Side-chain changes in a nanobody against a GIY-YIG nuclease superfamily protein

The starting design is a 118-residue nanobody that sits across helix, strand and loop residues of its target, a GIY-YIG nuclease superfamily protein from Bacteroidota.

Target sequence: MFTVYILYSHKFNQIYIGYTSDLPNRFLSHNELATKGHTIKYRPWVIAYTEEYQSKTEAIKRENYLKSTQGRKFARDIIQEKFDSPDG

Starting design: QVQLQESGGGLVQAGGSLRLSCTTSGFTLIQGTISWFRQAPGEEREFVGRILIIFSYTRYADSVKGRFTISRDNAKNTFYLQMNSLKTEDTAVYYCAAEDFITAKKYWGQGTQVTVSS

Predicted structure:
Amino acid sequence: MFTVYILYSHKFNQIYIGYTSDLPNRFLSHNELATKGHTIKYRPWVIAYTEEYQSKTEAIKRENYLKSTQGRKFARDIIQEKFDSPDG
Amino acid sequence: QVQLQESGGGLVQAGGSLRLSCTTSGFTLIQGTISWFRQAPGEEREFVGRILIIFSYTRYADSVKGRFTISRDNAKNTFYLQMNSLKTEDTAVYYCAAEDFITAKKYWGQGTQVTVSS
Repeated sequence: MFTVYILYSHKFNQIYIGYTSDLPNRFLSHNELATKGHTIKYRPWVIAYTEEYQSKTEAIKRENYLKSTQGRKFARDIIQEKFDSPDG
Repeated sequence: QVQLQESGGGLVQAGGSLRLSCTTSGFTLIQGTISWFRQAPGEEREFVGRILIIFSYTRYADSVKGRFTISRDNAKNTFYLQMNSLKTEDTAVYYCAAEDFITAKKYWGQGTQVTVSS
């Protein structure tokens, strides 16, 4: 089981897109445990969206789509509906 | 007003049990953490344990693993630290802290004293 996820940082109006086989630990790493990497600059993060896949290959394919221009528009639309965030 | 208030501290014999409470008011944590820390006199504040709200995922300092458990009541406004098999080295002031991931705000309680006698 693989989860493709979208994180949102309200404080910095930032999106992060990833996938994992262990969402609770990965989310904790983004918000607390990691000491380096892009996401620590924009803590804290919330989970905005998830999709689940049986196949790692399908999860990677979906992650790549979400990182495209069209996919990021989809992500921003979800964030606006769920969190009433500023456009940015 | 957002507040955290600890309760349930006191004097207990070694090997005994005690349950601390941390009550939140003025907000509801949807995504965030509740953490427990402790500080003995002359020591630095020490992480005890944390619950990640959205998943109810818990983790603990090695010194308390298997003895301490964090839980939440059904009303979701009170969090507990169940302390079992207490040792004299567990003597400290215990603090709860909250981080709200939506607002990026952090909150601390005032602390409650736990004293474990031999």

The binder's CDR1 meets a target strand, CDR2 covers a helical patch around target Phe27 and pairs with Glu32, and CDR3 reaches the loops bearing target His10, Lys11 and Pro44. Numbering is sequential along each chain and follows no antibody scheme. All structures and outcomes here are computed predictions; no binding has been measured.

Every change is in the binder. Each mutant is compared with the baseline, the best design so far, and its changes carry forward only if it becomes the new baseline.

Q: Binder Tyr57 lies against target Pro24, Asn25 and Leu28 and hydrogen-bonds to Asn25. Does changing tyrosine 57 to threonine impair binding?

A: No; predicted binding is left intact, and the baseline stays. Threonine only grazes Pro24 and Leu28, suggesting that the ring and its hydrogen bond are dispensable.

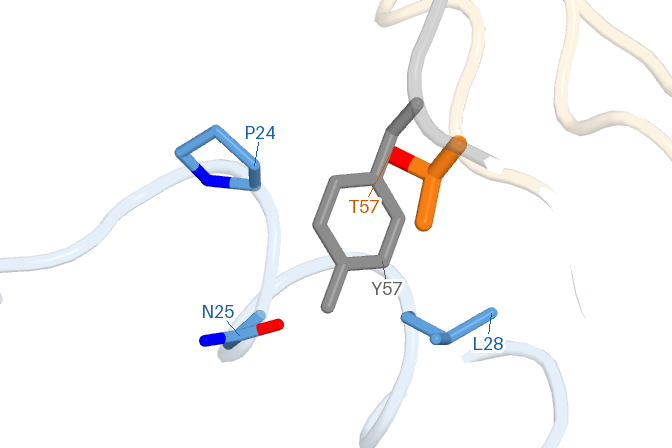
Tyrosine 57 (gray) to threonine (orange), with target Pro24, Asn25 and Leu28 in blue. Dashes in these pictures mark polar contacts in a single prediction; the description keeps to bonds found in a majority of the models.

Q: Binder Phe55 touches target Leu23, Pro24, Phe27 and Ile47, while binder Phe101 touches target Phe27, Asn31 and Pro44. Is changing phenylalanine 55 to threonine and phenylalanine 101 to tryptophan likely to hurt the interaction?

A: Yes, it is predicted to hurt badly. No reliable binding arrangement emerges. Lost hydrophobic surface at 55 or crowding at 101 could be responsible.

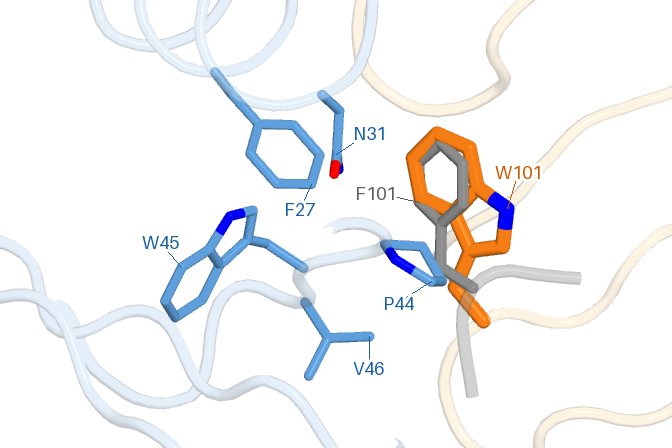
Phenylalanine 101 to tryptophan, beside target Phe27, Asn31 and Pro44.

Q: Phenylalanine 101 to leucine, replacing the ring against target Phe27, Asn31 and Pro44: keep or toss?

A: Either; modelled binding is about the same, so the baseline stands. Leucine retains Phe27 and Pro44. Binder Ile102 gains target Val46 and Phe83, while binder Ile54 loses target Phe27 and Ile47, shifts that may offset each other.

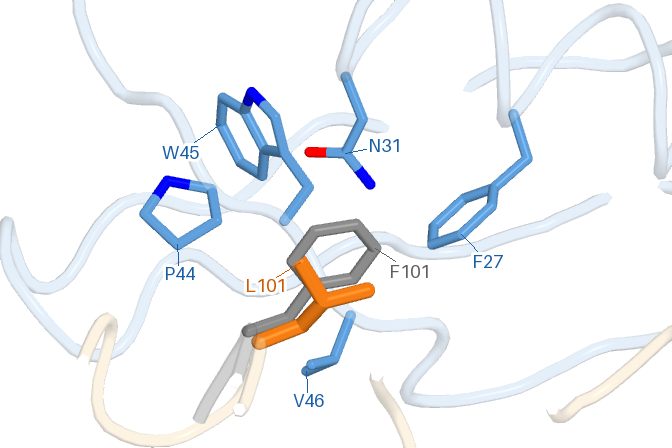
Phenylalanine 101 to leucine, beside target Phe27, Asn31 and Pro44.

Q: Binder Tyr57 rests on the target helix around Asn25, Phe101 on target Phe27, Asn31 and Pro44, and Ile102 on target His10. Should I expect a boost from tyrosine 57 to arginine, phenylalanine 101 to isoleucine and isoleucine 102 to leucine?

A: No, expect a steep decline. The binder's placement becomes uncertain, and no single change can be blamed.

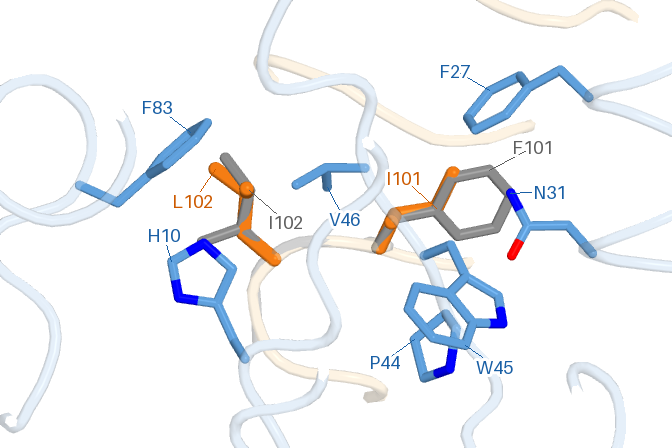
Phenylalanine 101 to isoleucine and isoleucine 102 to leucine, overlaid on the baseline pose near target His10, Phe27 and Pro44.

Q: Does phenylalanine 101 to valine alone, at the contact with target Phe27, Asn31 and Pro44, compromise recognition?

A: Yes, predicted recognition is severely compromised, with no dependable pose. Since leucine is tolerated, valine may be too short, or branch too near the backbone, to fill this site.

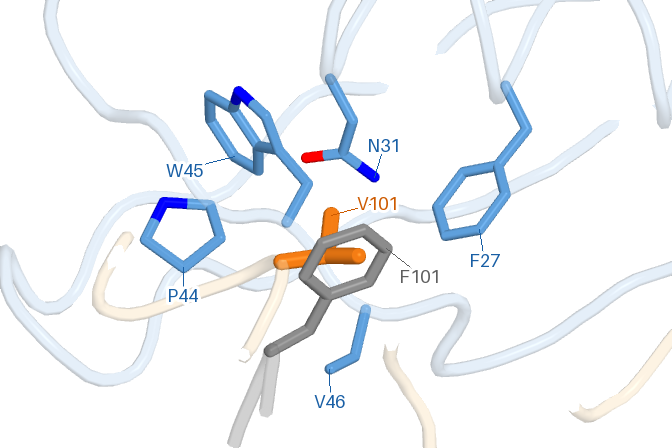
Phenylalanine 101 to valine, overlaid on the baseline pose near target Phe27, Asn31 and Pro44.

Q: Binder Gln31 touches target Val46 and Ile47 and hydrogen-bonds to the Ile47 backbone. Does glutamine 31 to glutamate impair binding?

A: No; computed binding holds about level, and the baseline keeps glutamine. Glutamate makes the same contacts, hydrogen bond included, probably because its shape is so similar.

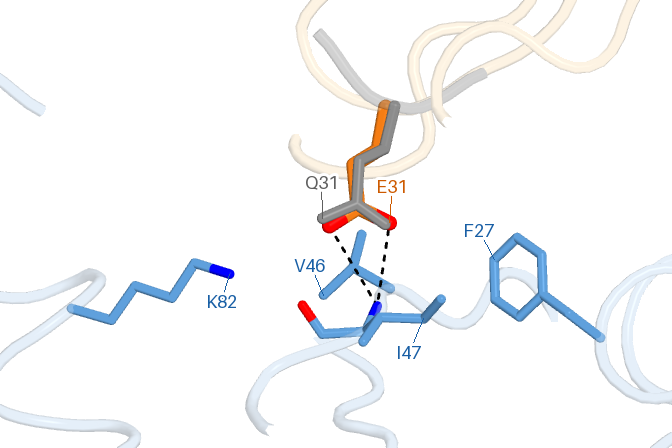
Glutamine 31 to glutamate, with target Val46, Ile47 and Lys82.

Q: Binder Arg50 forms a salt bridge with target Glu32, and binder Phe101 meets target Phe27, Asn31 and Pro44. Could you tell me whether arginine 50 to glutamate with phenylalanine 101 to valine is likely to hurt?

A: Yes, the modelled interaction suffers greatly, and the binder has no clear placement. Glutamate may repel Glu32, but valine alone already causes a large loss.

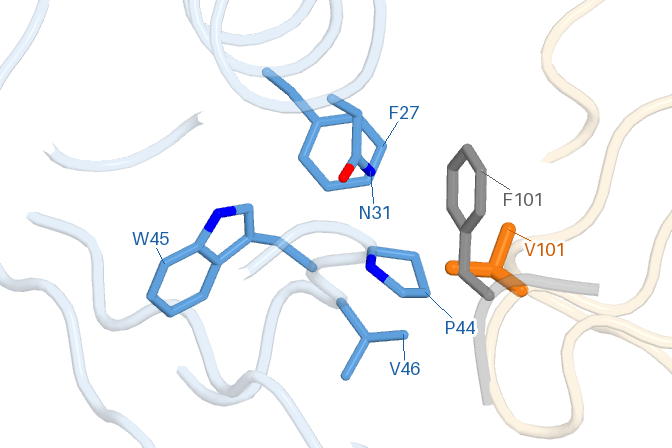
Phenylalanine 101 to valine, beside target Phe27, Asn31 and Pro44.

Q: Glutamine 31 to methionine, at target Val46 and Ile47, plus phenylalanine 101 to valine, at target Phe27, Asn31 and Pro44: keep or toss?

A: Toss; predicted binding worsens sharply. The contacts cannot be trusted. Valine could account for the loss, leaving methionine's own effect unknown.

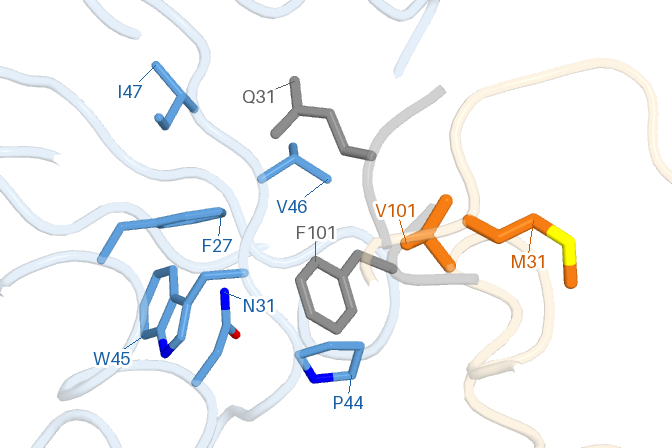
Glutamine 31 to methionine and phenylalanine 101 to valine, overlaid on the baseline pose near target Phe27, Pro44 and Ile47.

Q: Binder Tyr57 hydrogen-bonds to target Asn25, Arg59 pairs with target Glu32, and Phe101 leans on target Phe27. Should I expect tyrosine 57 to glycine, arginine 59 to leucine and phenylalanine 101 to leucine to boost binding?

A: No, expect a decline. The pose is unresolved. Leu101 is tolerated alone, so suspicion falls on glycine's flexibility, the removed charge at 59, or the combination.

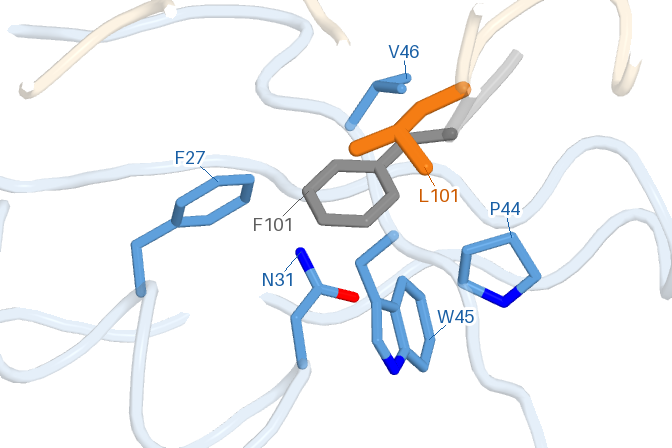
Phenylalanine 101 to leucine, with target Phe27, Asn31 and Pro44.

Q: Does glutamine 31 to arginine, at the contact with target Val46 and the Ile47 backbone, compromise recognition?

A: Yes, computed recognition falls steeply, and no convincing pose remains. Because glutamate fits, arginine's extra length or positive charge is a plausible cause.

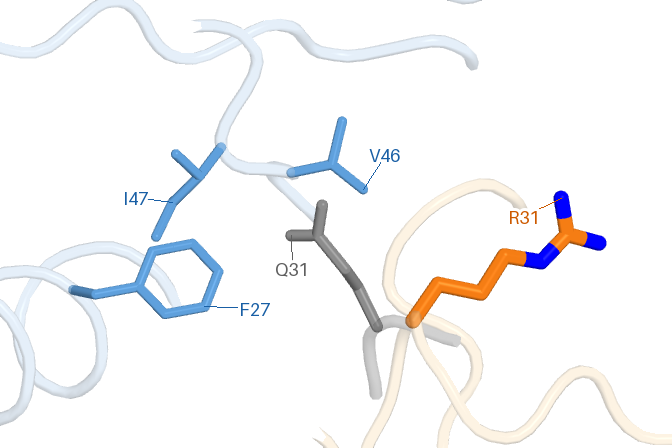
Glutamine 31 to arginine, overlaid on the baseline pose near target Phe27, Val46 and Ile47.

Q: Binder Phe55 nestles among target Leu23, Pro24, Phe27 and Ile47. Does phenylalanine 55 to valine impair binding?

A: Yes, predicted binding is impaired. The new contacts are uncertain, but valine is probably too small to span this hydrophobic patch.

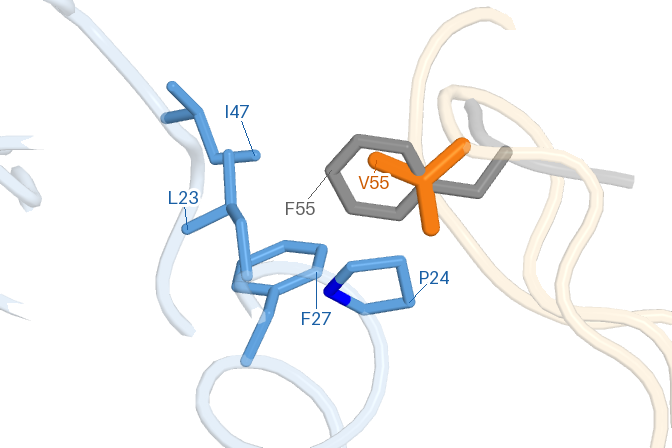
Phenylalanine 55 to valine, with target Leu23, Pro24, Phe27 and Ile47.

Q: Is phenylalanine 55 to tyrosine, in that same target patch, likely to hurt the interaction?

A: Yes, it is expected to hurt. The binder cannot be placed reliably. Tyrosine preserves the ring, so its polar hydroxyl may be hard to accommodate among nonpolar neighbours.

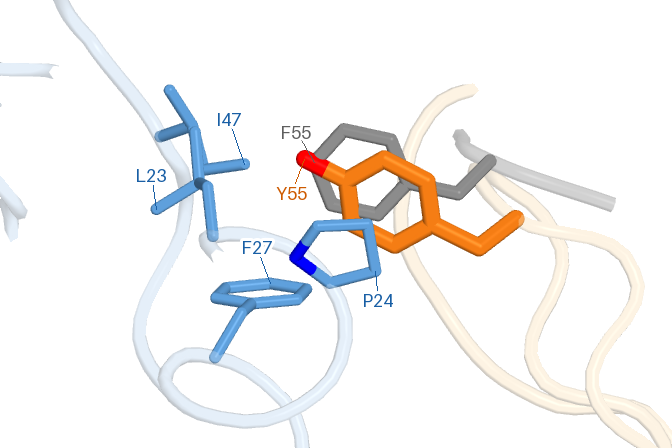
Phenylalanine 55 to tyrosine, with target Leu23, Pro24, Phe27 and Ile47.

Q: Alanine 104 to aspartate, where the binder touches target Lys11 and Pro44: keep or toss?

A: Keep; predicted binding improves, and this mutant becomes the baseline. Aspartate stays against Pro44 and adds a salt bridge to Lys11, the likely source of the gain.

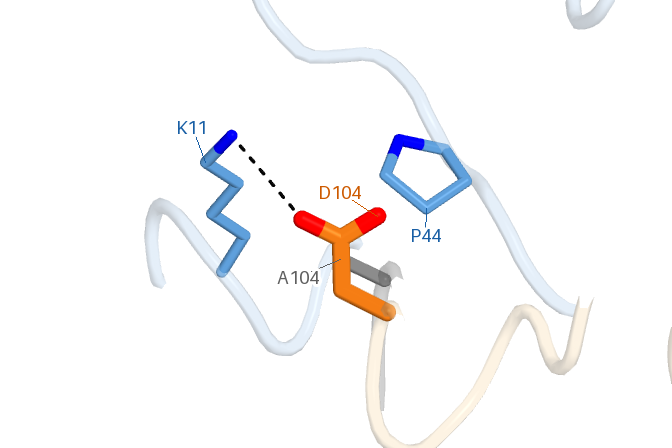
Alanine 104 to aspartate, with target Lys11 and Pro44.

Q: Binder Tyr57 contacts target Pro24, Asn25 and Leu28, and binder Phe101 contacts target Phe27, Asn31 and Pro44. Should I expect a boost from tyrosine 57 to leucine with phenylalanine 101 to tyrosine?

A: Yes, a boost is predicted, and both join Asp104 in the baseline. Leu57 rests on Pro24 and Leu28 without the Asn25 hydrogen bond, while Tyr101 keeps the old ring's partners. These contacts do not explain the gain or show which change supplies it.

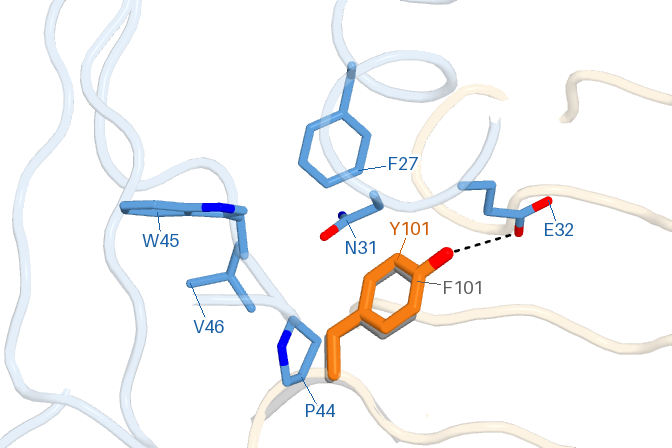
Phenylalanine 101 to tyrosine, with target Phe27, Asn31, Glu32 and Pro44.

Q: Binder Gln31 bonds to the target's Ile47 backbone, Thr33 just brushes target Glu32, and Phe55 fills the patch around target Phe27. Do glutamine 31 to isoleucine, threonine 33 to serine and phenylalanine 55 to tryptophan compromise recognition?

A: Yes, modelled recognition is badly compromised, leaving the pose in doubt. Isoleucine's side chain cannot hydrogen-bond and tryptophan may be too bulky, but the effects cannot be separated.

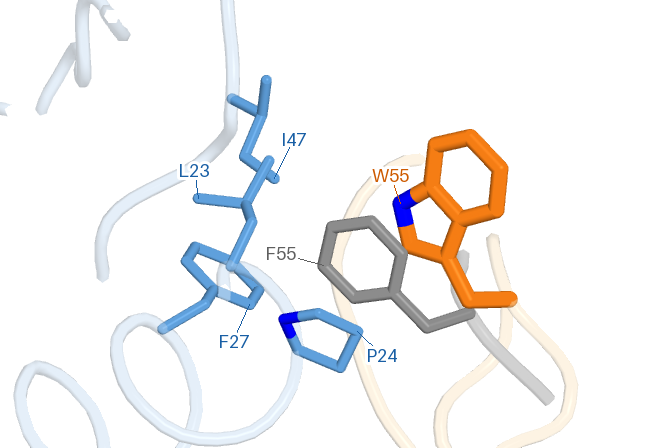
Phenylalanine 55 to tryptophan, overlaid on the baseline pose near target Leu23, Pro24, Phe27 and Ile47.

Q: Binder Arg59 pairs with target Glu32 and now touches Leu33. Does arginine 59 to lysine impair binding?

A: No; predicted binding is about the same, and the baseline keeps arginine. Lysine instead hydrogen-bonds to target Asn25 and touches Leu28. Binder Arg50 also loses its bridge to Glu32, and binder Glu99 ends up near that like charge. The salt bridges may therefore be replaceable.

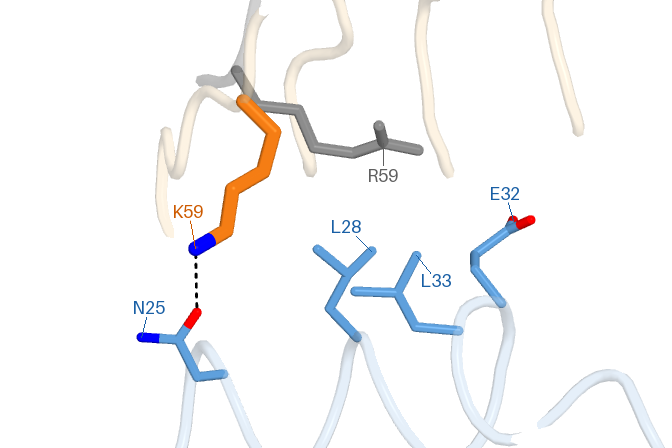
Arginine 59 to lysine, with target Asn25, Leu28, Glu32 and Leu33.

Q: Binder Leu29 and Ile30 make no lasting target contact, while Ile102 touches target His10. Are leucine 29 to serine, isoleucine 30 to aspartate and isoleucine 102 to leucine likely to hurt the interaction?

A: No, they are actually predicted to help, and all three enter the baseline. Leu102 keeps His10 and adds target Tyr8, Val46 and Phe83. That broader hydrophobic contact is a plausible reason, although Ser29 and Asp30, still without steady contacts, could contribute indirectly.

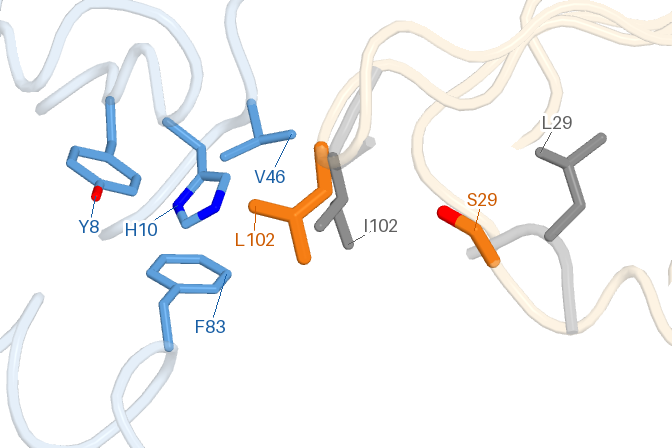
Isoleucine 102 to leucine and leucine 29 to serine, with target Tyr8, His10, Val46 and Phe83.

Q: In this baseline, binder Leu57 touches target Pro24, Asn25 and Leu28. Binder Tyr101 touches target Phe27, Asn31 and Pro44 and hydrogen-bonds to Glu32, and binder Leu102 has the contacts just described. Leucine 57 to phenylalanine, tyrosine 101 to histidine and leucine 102 to phenylalanine: keep or toss?

A: Toss; computed binding is far worse. Both phenylalanines keep the leucines' partners. His101 touches Pro44 and hydrogen-bonds to Asn31 but loses Phe27 and Glu32, and binder Leu52 loses target Leu28. The smaller, more polar histidine is a suspect, though the added bulk elsewhere may matter too.

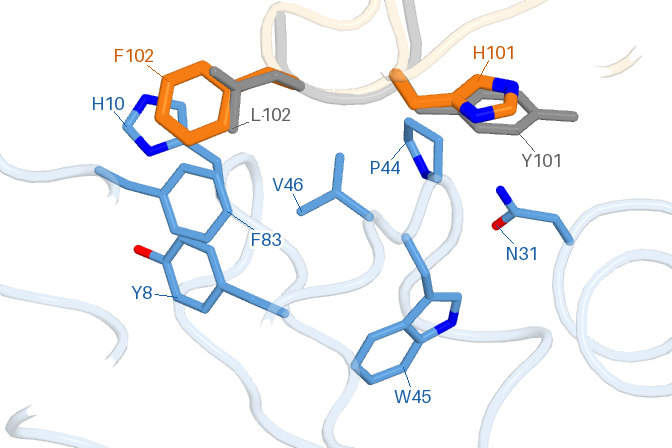
Tyrosine 101 to histidine and leucine 102 to phenylalanine, with target Tyr8, His10, Asn31, Pro44 and Phe83.

The best design overall carries Ser29, Asp30, Leu57, Tyr101, Leu102 and Asp104. It is predicted to bind far better than the start, with a confidently modelled interface.

Final design: QVQLQESGGGLVQAGGSLRLSCTTSGFTSDQGTISWFRQAPGEEREFVGRILIIFSLTRYADSVKGRFTISRDNAKNTFYLQMNSLKTEDTAVYYCAAEDYLTDKKYWGQGTQVTVSS

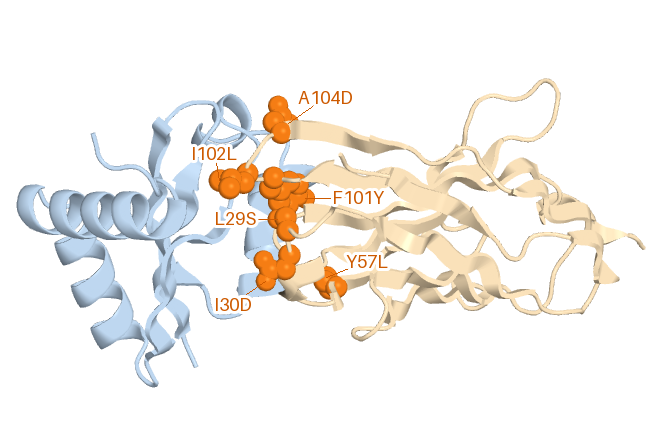
The final complex, with the target pale blue, the binder pale orange and side chains that differ from the start as orange spheres.

For this target, the predictions favor hydrophobic cover around its Phe27, supplied by phenylalanine at binder position 55 and tyrosine or phenylalanine at 101, where leucine is also tolerated. Binder Leu52 and Ile54 share that patch. They favor glutamine or glutamate at 31 to bond with the target's Ile47 backbone, and aspartate at 104 to pair with target Lys11.

Leucine appears to suit binder positions 57 and 102, though each improves the design only alongside other changes. Arginines at 50 and 59 complement target Glu32, but lysine at 59 does about as well.

The predictions argue most directly against valine at 101, arginine at 31, and valine or tyrosine at 55. Tryptophan, isoleucine or histidine at 101, and threonine or tryptophan at 55, also call for caution, although that evidence comes only from combined changes.